An arginine on a target loop stood out at this site, because both chains of the starting antibody Fv converged on it. The target was a DUF4325 domain-containing protein from Pseudomonadota. Structures and binding effects alike were predicted, with nothing tested at the bench.

Target sequence: MSDVFLAKEFSRHPAGRYKKDGPYSGELFREKYLIPAVDHREAIVVHLDGARGYGSSFLEEAFGGLVRMYSKETVEKFILLDSRDDNLLQRIKSYMQNAKGSDTSPKTRWFGV

Starting Fv: VH: EVQLVQSGAEVKKPGASVKVSCKASGYTFTRHAFYWVRQAPGQGLEWIGEILPVTNNINFNEKFKSRATLTVDTSTSTAYLELSSLRSEDTAVYYCARPDSFEYWGQGTLVTVSS VL: DIQMTQSPSSLSASVGDRVTITCKASQNIKKNLAWFQQKPGKAPKGLIRSGSTLESGVPSRFSGSGSGTDFTLTISSLQPEDFATYYCQQYYSSPYTFGQGTKVEIK

Backbone model:
């Protein structure tokens, strides 16, 4: 099982949605760490503690953006989250559940229940 | 290097069960999902299911869900497919595969179901 | 279930020909598509993943394109070892369905 320690290996100050927004964006984190794991159907543990905080744009682009490229089923299977901050975990889960993409209309409900 | 070695051919009667094994070597067994796929004689490929050993996360083709069981034994690096209530249309070659590269397939296990 | 429809079901071609096989998904699968080659009596062999990414050791005459619902496998100059059956598979949503296959035969 691959592990990525975001604060150590990527940034203590992750910020911004797209690569054009800065050097530690959600888009870049997704491309560097998350996409390879999903493409190879290999489980990865993302350790989120130790960063100075996570903005909504960063989290939504990294994790919601991943669901837009794959499926929620696939992302949840291979991207395992670790944090002592339950509110952070719930925020990320919500972004994955509410992600919208080209495979759905804007008015289609995303919830599987 | 990476190898998936399957158990030998089986001949079964209708109503019996079969358990096919797939022993993995050359990589970290728990980190990668396993596919099970079958191919009836002269037919195309049919996906049965996938198991991720580290979490025991299983996805099934609903066609097989009531009769199929996917398991792993991490101590022996072996994945198993068990298919019960066999019918003649279950006659096929059964493959295990590691889906990430699609280059790592077992050699196949012929299961023949006949009276 | 997402249905995968390949075209053609079979084709005859000569060495050196350009061969194109298409695969159509019943719904948007993004780029979550793989191509496989299978020779008689052998396990399938992966060629392409993610719609266009060539697997290691696969000759550069193979290429994949498309996203969404329409995907193409192209063999730019057919070789004797390329006579086989080709399958697409979606891995966007379970069950991860295969196309029915395209048999490429020598003319």

HC and LC mark the antibody's heavy and light chains, each numbered sequentially; residues without either prefix belong to the target. The central arginine, Arg41, formed a salt bridge with HC Glu50, hydrogen-bonded to LC Tyr96 and lay against HC Pro99. The heavy chain also covered Lys77, Phe78 and Leu80, while the light chain met the stretch from Arg68 to Ser71.

Each variant was compared with the parent sequence, the best design up to that point, and its changes were kept only if it ranked higher.

## Variant 1

HC Asn57Lys with LC Lys30Leu left the ranking essentially unchanged. In CDR-H2, HC Asn57 had hydrogen-bonded to Lys77, whereas lysine found no lasting partner. In CDR-L1, leucine gave up a hydrogen bond to the Arg68 backbone but lay against Tyr70 as well as Met69. The effects may have been small or may have cancelled.

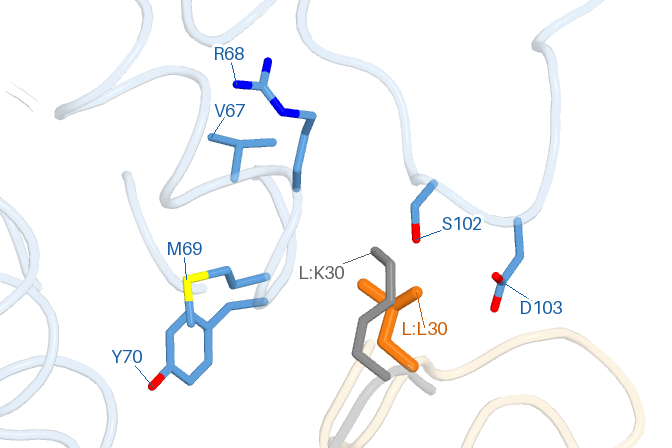
LC Lys30Leu near Arg68, Met69 and Tyr70, with the old side chain gray, the new one orange and target residues blue. Only one of the repeated predictions is pictured each time, with dashes for its possible hydrogen bonds; the description keeps to bonds found in a majority of the models.

## Variant 2

LC Lys30Glu with LC Asn32Gly gave a large predicted loss. Glutamate rested against Arg68 and Met69 without the lysine's hydrogen bond. LC Asn32 had bonded to the Met69 backbone and packed against Tyr70, but glycine only grazed them. Losing both CDR-L1 hydrogen bonds may have loosened this edge, though neither change was tested alone.

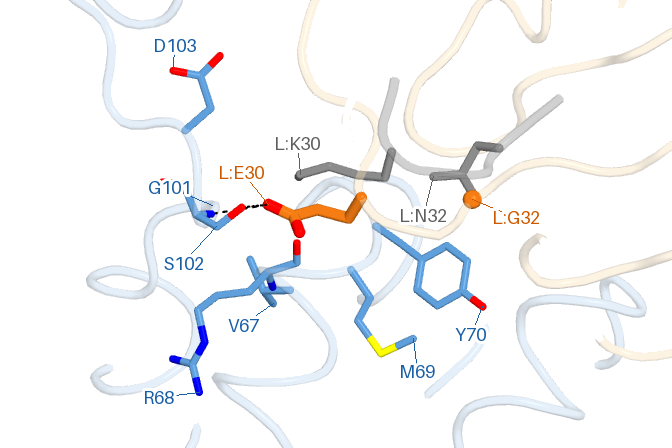
LC Lys30Glu and LC Asn32Gly beside Arg68, Met69 and Tyr70.

## Variant 3

With HC Arg31Asp, the design ranked far lower. This CDR-H1 arginine had hydrogen-bonded to Ser2 and paired its backbone with that of Ala43. The variant could not be placed reliably on the target, so its contacts were unknown. Repulsion from nearby acids such as Glu42 was a plausible cause.

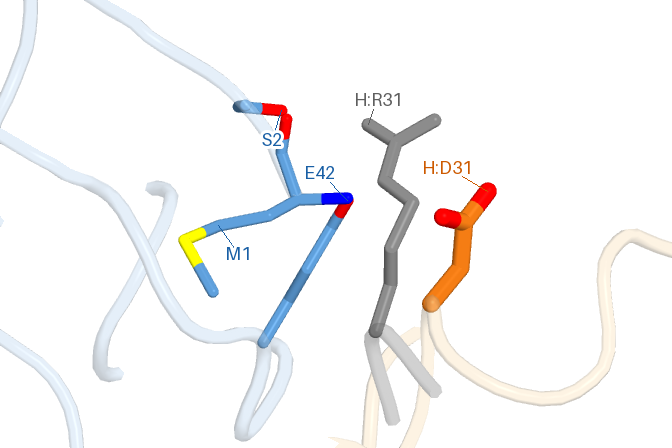
HC Arg31Asp laid onto the parent's pose, near Met1, Ser2 and Glu42.

## Variant 4

LC Tyr92Phe made no real difference to the score. Both CDR-L3 rings packed against Tyr70 and Ser71, and the hydrogen bond to Ser71 survived because it came from the antibody backbone. The hydroxyl appeared dispensable.

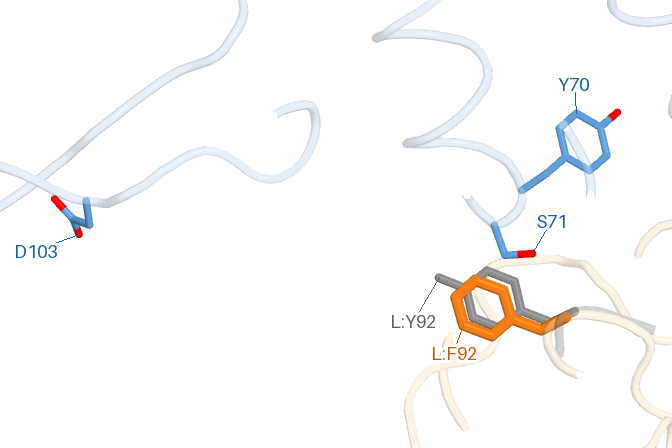
LC Tyr92Phe beside Tyr70 and Ser71.

## Variant 5

HC Arg31Trp with LC Lys30Leu improved the modelled interface, and both changes entered the parent sequence. Tryptophan lost the bond to Ser2 but kept the backbone pairing with Ala43 and spread over Met1, Ala43 and Val45. Leucine again lost the bond to Arg68, this time touching Met69 and Ser102. Added nonpolar contact may have helped, but neither change could be credited alone.

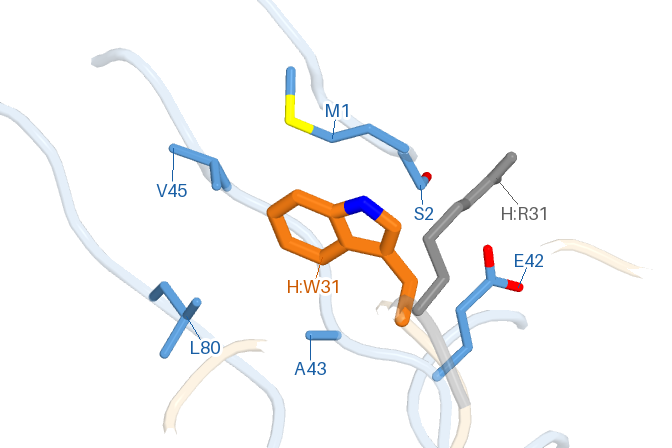
HC Arg31Trp near Met1, Ser2, Ala43 and Val45.

## Variant 6

LC Arg49Ser weakened the modelled interaction. This framework arginine, initially bonded to His40, formed a salt bridge with Asp39 in the current parent. Serine, short and uncharged, made no persistent contact, so the lost charge pair probably explained the result.

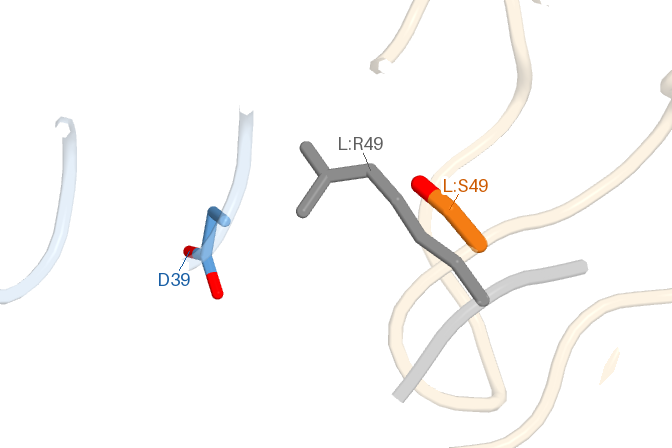
LC Arg49Ser opposite Asp39.

## Variant 7

HC Asp100Gly produced a predicted gain and was carried forward. The CDR-H3 aspartate had hydrogen-bonded to His40 and packed against it, while glycine merely brushed Asp39, His40 and Arg41. However, neighboring HC Ser101 now paired its backbone with that of Asp39 and settled against His40. Glycine may have let the loop fit more closely, or helped by removing a negative charge near Asp39.

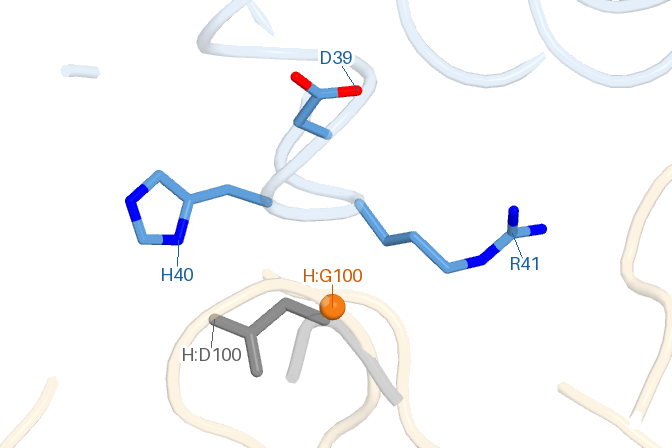
HC Asp100Gly beside Asp39, His40 and Arg41.

## Variant 8

The combination of HC Ala33Leu, HC Asn57Leu and LC Ser94Thr was superior by the score and became the parent sequence. HC Leu33 kept the backbone bond to Arg41 and put a larger side chain against Arg41 and Phe78. HC Leu57 stayed against Lys77 without the asparagine's hydrogen bond. LC Thr94 retained the serine's hydrogen bonds to Glu73 and added packing.

Nearby, HC Glu50 lost its salt bridge with Arg41 and lay close to the like-charged Glu73, LC Tyr91 met Arg41, and LC Tyr96 bonded to Lys77. The long stems of arginine and lysine offer nonpolar surface, so fuller packing may have outweighed the polar losses. Individual contributions remained unresolved.

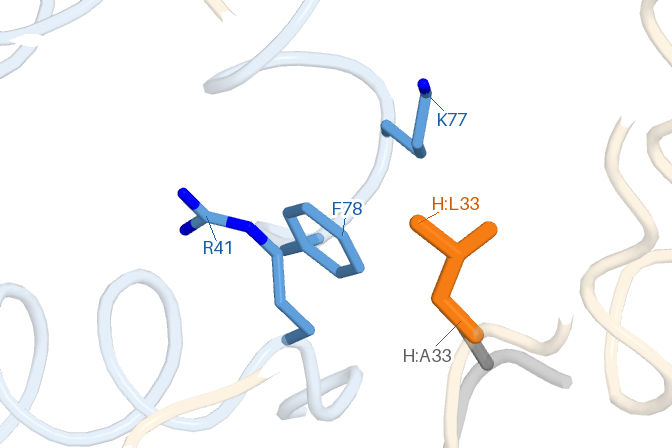
HC Ala33Leu among Arg41, Lys77 and Phe78.

## Variant 9

HC His32Phe ranked level with the parent. The CDR-H1 histidine had touched His40 and Glu42. Phenylalanine kept only Glu42, while HC Phe102 took up contact with His40. The histidine's polar atoms therefore seemed unnecessary.

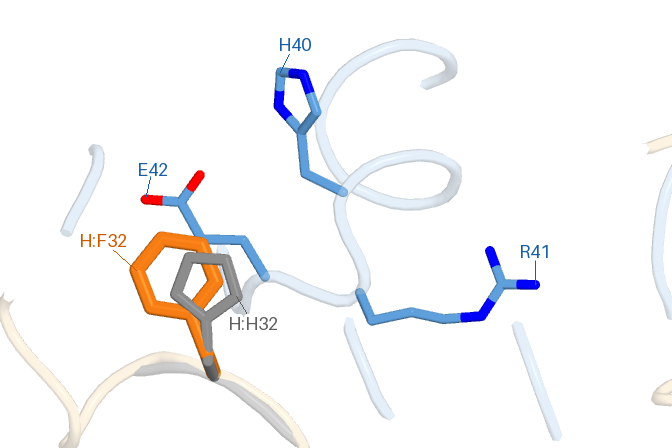
HC His32Phe near His40, Arg41 and Glu42.

## Variant 10

LC Ser50Arg brought neither a predicted gain nor a loss. The CDR-L2 serine had scarcely reached Asp39, whereas arginine bonded to the Met69 backbone and lay against Tyr70. LC Asn32 lost its own bond to that backbone, so one donor apparently just replaced another.

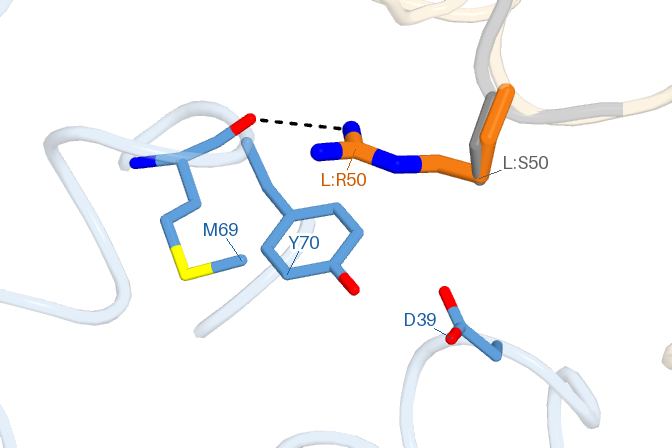
LC Ser50Arg near Asp39, Met69 and Tyr70.

## Variant 11

After LC Ser93Val, the modelled interaction was about as strong as before. Serine had skimmed Glu73, and valine skimmed Ser71 and Glu73. This CDR-L3 side chain was probably too peripheral to matter much.

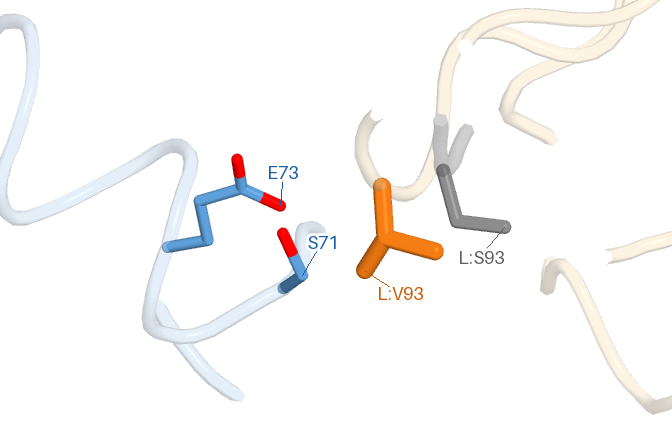
LC Ser93Val near Ser71 and Glu73.

## Variant 12

HC Trp31Arg, HC Phe34Leu and LC Ser93Val together left the ranking about where it was. The restored arginine exchanged packing on Ser2, Ala43 and Val45 for a salt bridge with Asp3, keeping the backbone bond to Ala43. Neither residue at HC position 34 engaged the target, and valine remained marginal. The charge pair may have offset the lost packing.

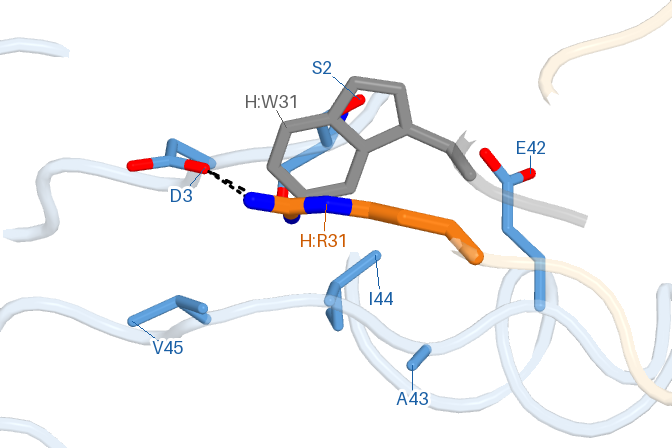
HC Trp31Arg near Ser2, Asp3, Ala43 and Val45.

## Variant 13

With HC Ser101Ala, LC Asn32Lys and LC Tyr96Ser, the modelled interface deteriorated. Alanine kept the backbone pairing with Asp39 but lost the hydroxyl that had bonded to His40 and the Asp39 backbone. Lysine preserved the asparagine's contacts with Met69 and Tyr70, while LC Ser96 could not replace the tyrosine's bond to Lys77. The missing hydrogen bonds were the likeliest cause, although the changes were not separated.

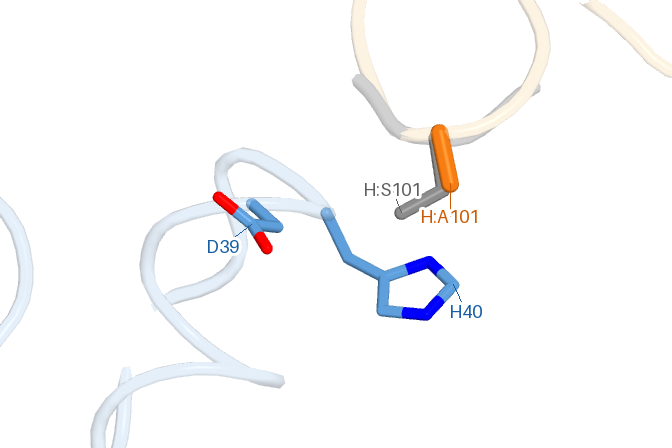
HC Ser101Ala beside Asp39 and His40.

## Variant 14

HC His32Leu was inferior by the score. Like phenylalanine earlier, leucine kept Glu42 and left His40 to HC Phe102, so the contacts did not explain the different outcomes. A flat aromatic ring may fit here better than a branched side chain.

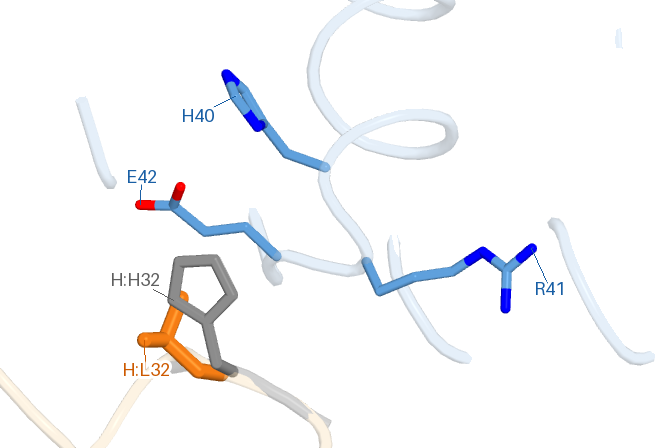
HC His32Leu near His40, Arg41 and Glu42.

## Variant 15

HC Pro99Trp, LC Asn28Leu and LC Asn32Leu made the modelled interaction much weaker. Tryptophan still met Arg41, but HC Ser101 lost its backbone pairing with Asp39, suggesting that the bulky replacement disturbed CDR-H3. LC Leu32 touched Tyr70 but could not hydrogen-bond to Met69, and LC position 28 stayed clear of the target. Either CDR-H3 or CDR-L1 could have been responsible.

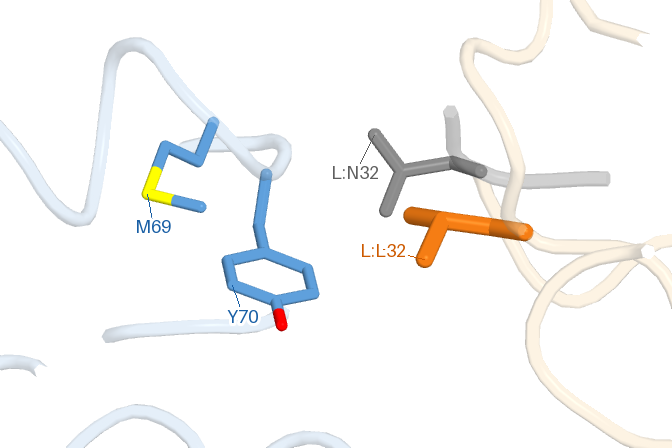
LC Asn32Leu beside Met69 and Tyr70.

## Variant 16

HC Trp31Arg with LC Ser93Val scored on a par with the parent. Arginine lost the tryptophan's packing on Ala43 and Val45 but again paired with Asp3, and it also bonded to the Ser2 backbone. Valine made only glancing contacts. Since LC Ser93Val alone had been neutral, arginine and tryptophan appeared interchangeable in this background.

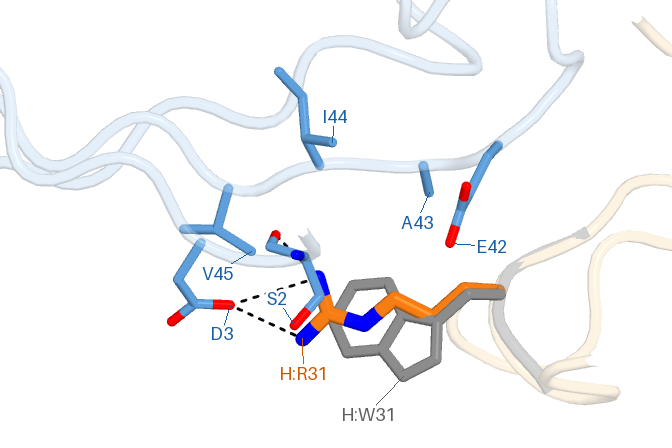
HC Trp31Arg beside Ser2, Asp3, Glu42 and Ala43.

## Variant 17

A large predicted loss followed HC Leu52His. The CDR-H2 leucine had rested against Lys77, but with histidine no dependable binding pose emerged. A more polar, rigid ring may have been unsuited to the nonpolar surface of the Lys77 stem and nearby Phe78.

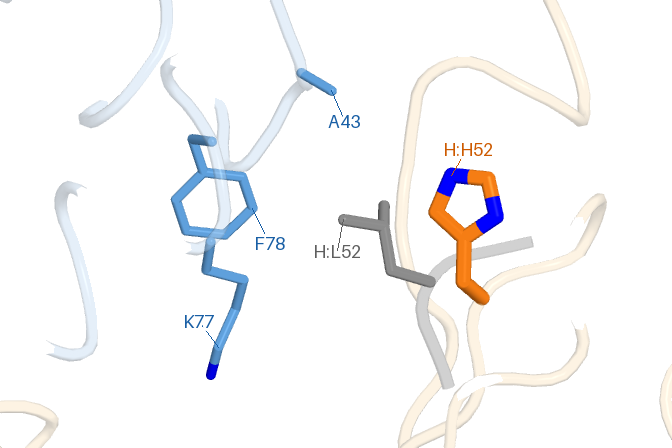
HC Leu52His laid onto the parent's pose, near Ala43, Lys77 and Phe78.

## The final design and the target's preferences

Variant 8 was the best design overall, ranking far above the start with a confidently predicted interface. It carried HC Arg31Trp, HC Ala33Leu, HC Asn57Leu, HC Asp100Gly, LC Lys30Leu and LC Ser94Thr.

Final Fv: VH: EVQLVQSGAEVKKPGASVKVSCKASGYTFTWHLFYWVRQAPGQGLEWIGEILPVTNLINFNEKFKSRATLTVDTSTSTAYLELSSLRSEDTAVYYCARPGSFEYWGQGTLVTVSS VL: DIQMTQSPSSLSASVGDRVTITCKASQNILKNLAWFQQKPGKAPKGLIRSGSTLESGVPSRFSGSGSGTDFTLTISSLQPEDFATYYCQQYYSTPYTFGQGTKVEIK

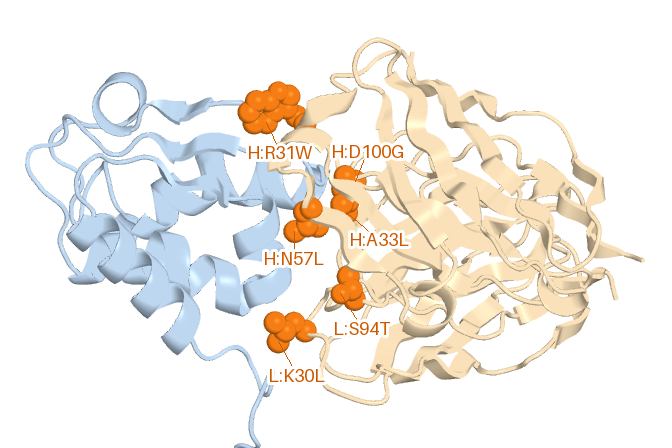
The final complex, with the target pale blue, the antibody pale orange and side chains that differ from the start as orange spheres.

At the center, the predictions favored nonpolar packing around Arg41, Lys77 and Phe78, supplied by leucines at HC positions 33, 52 and 57 and by HC Pro99. Polar partners surrounded this core: HC Glu50 and LC Tyr96 for Lys77, and LC Thr94 for Glu73. Asp39 and His40 were best served by LC Arg49 and a flexible HC Gly100 beside the hydroxyl of HC Ser101.

At the edges, the predictions accepted tryptophan or arginine at HC position 31 and favored a ring at HC position 32. The Met69 to Ser71 stretch suited LC Leu30, a hydrogen-bond donor at LC position 32 and an aromatic residue at LC position 92.

The predictions argued against aspartate at HC positions 31 and 100, leucine at HC position 32, histidine at HC position 52 and serine at LC position 49. With less certainty, because the changes came in groups, they also disfavored bulk at HC position 99, an acid at LC position 30, and removing the hydrogen-bonding groups of HC Ser101, LC Asn32 or LC Tyr96.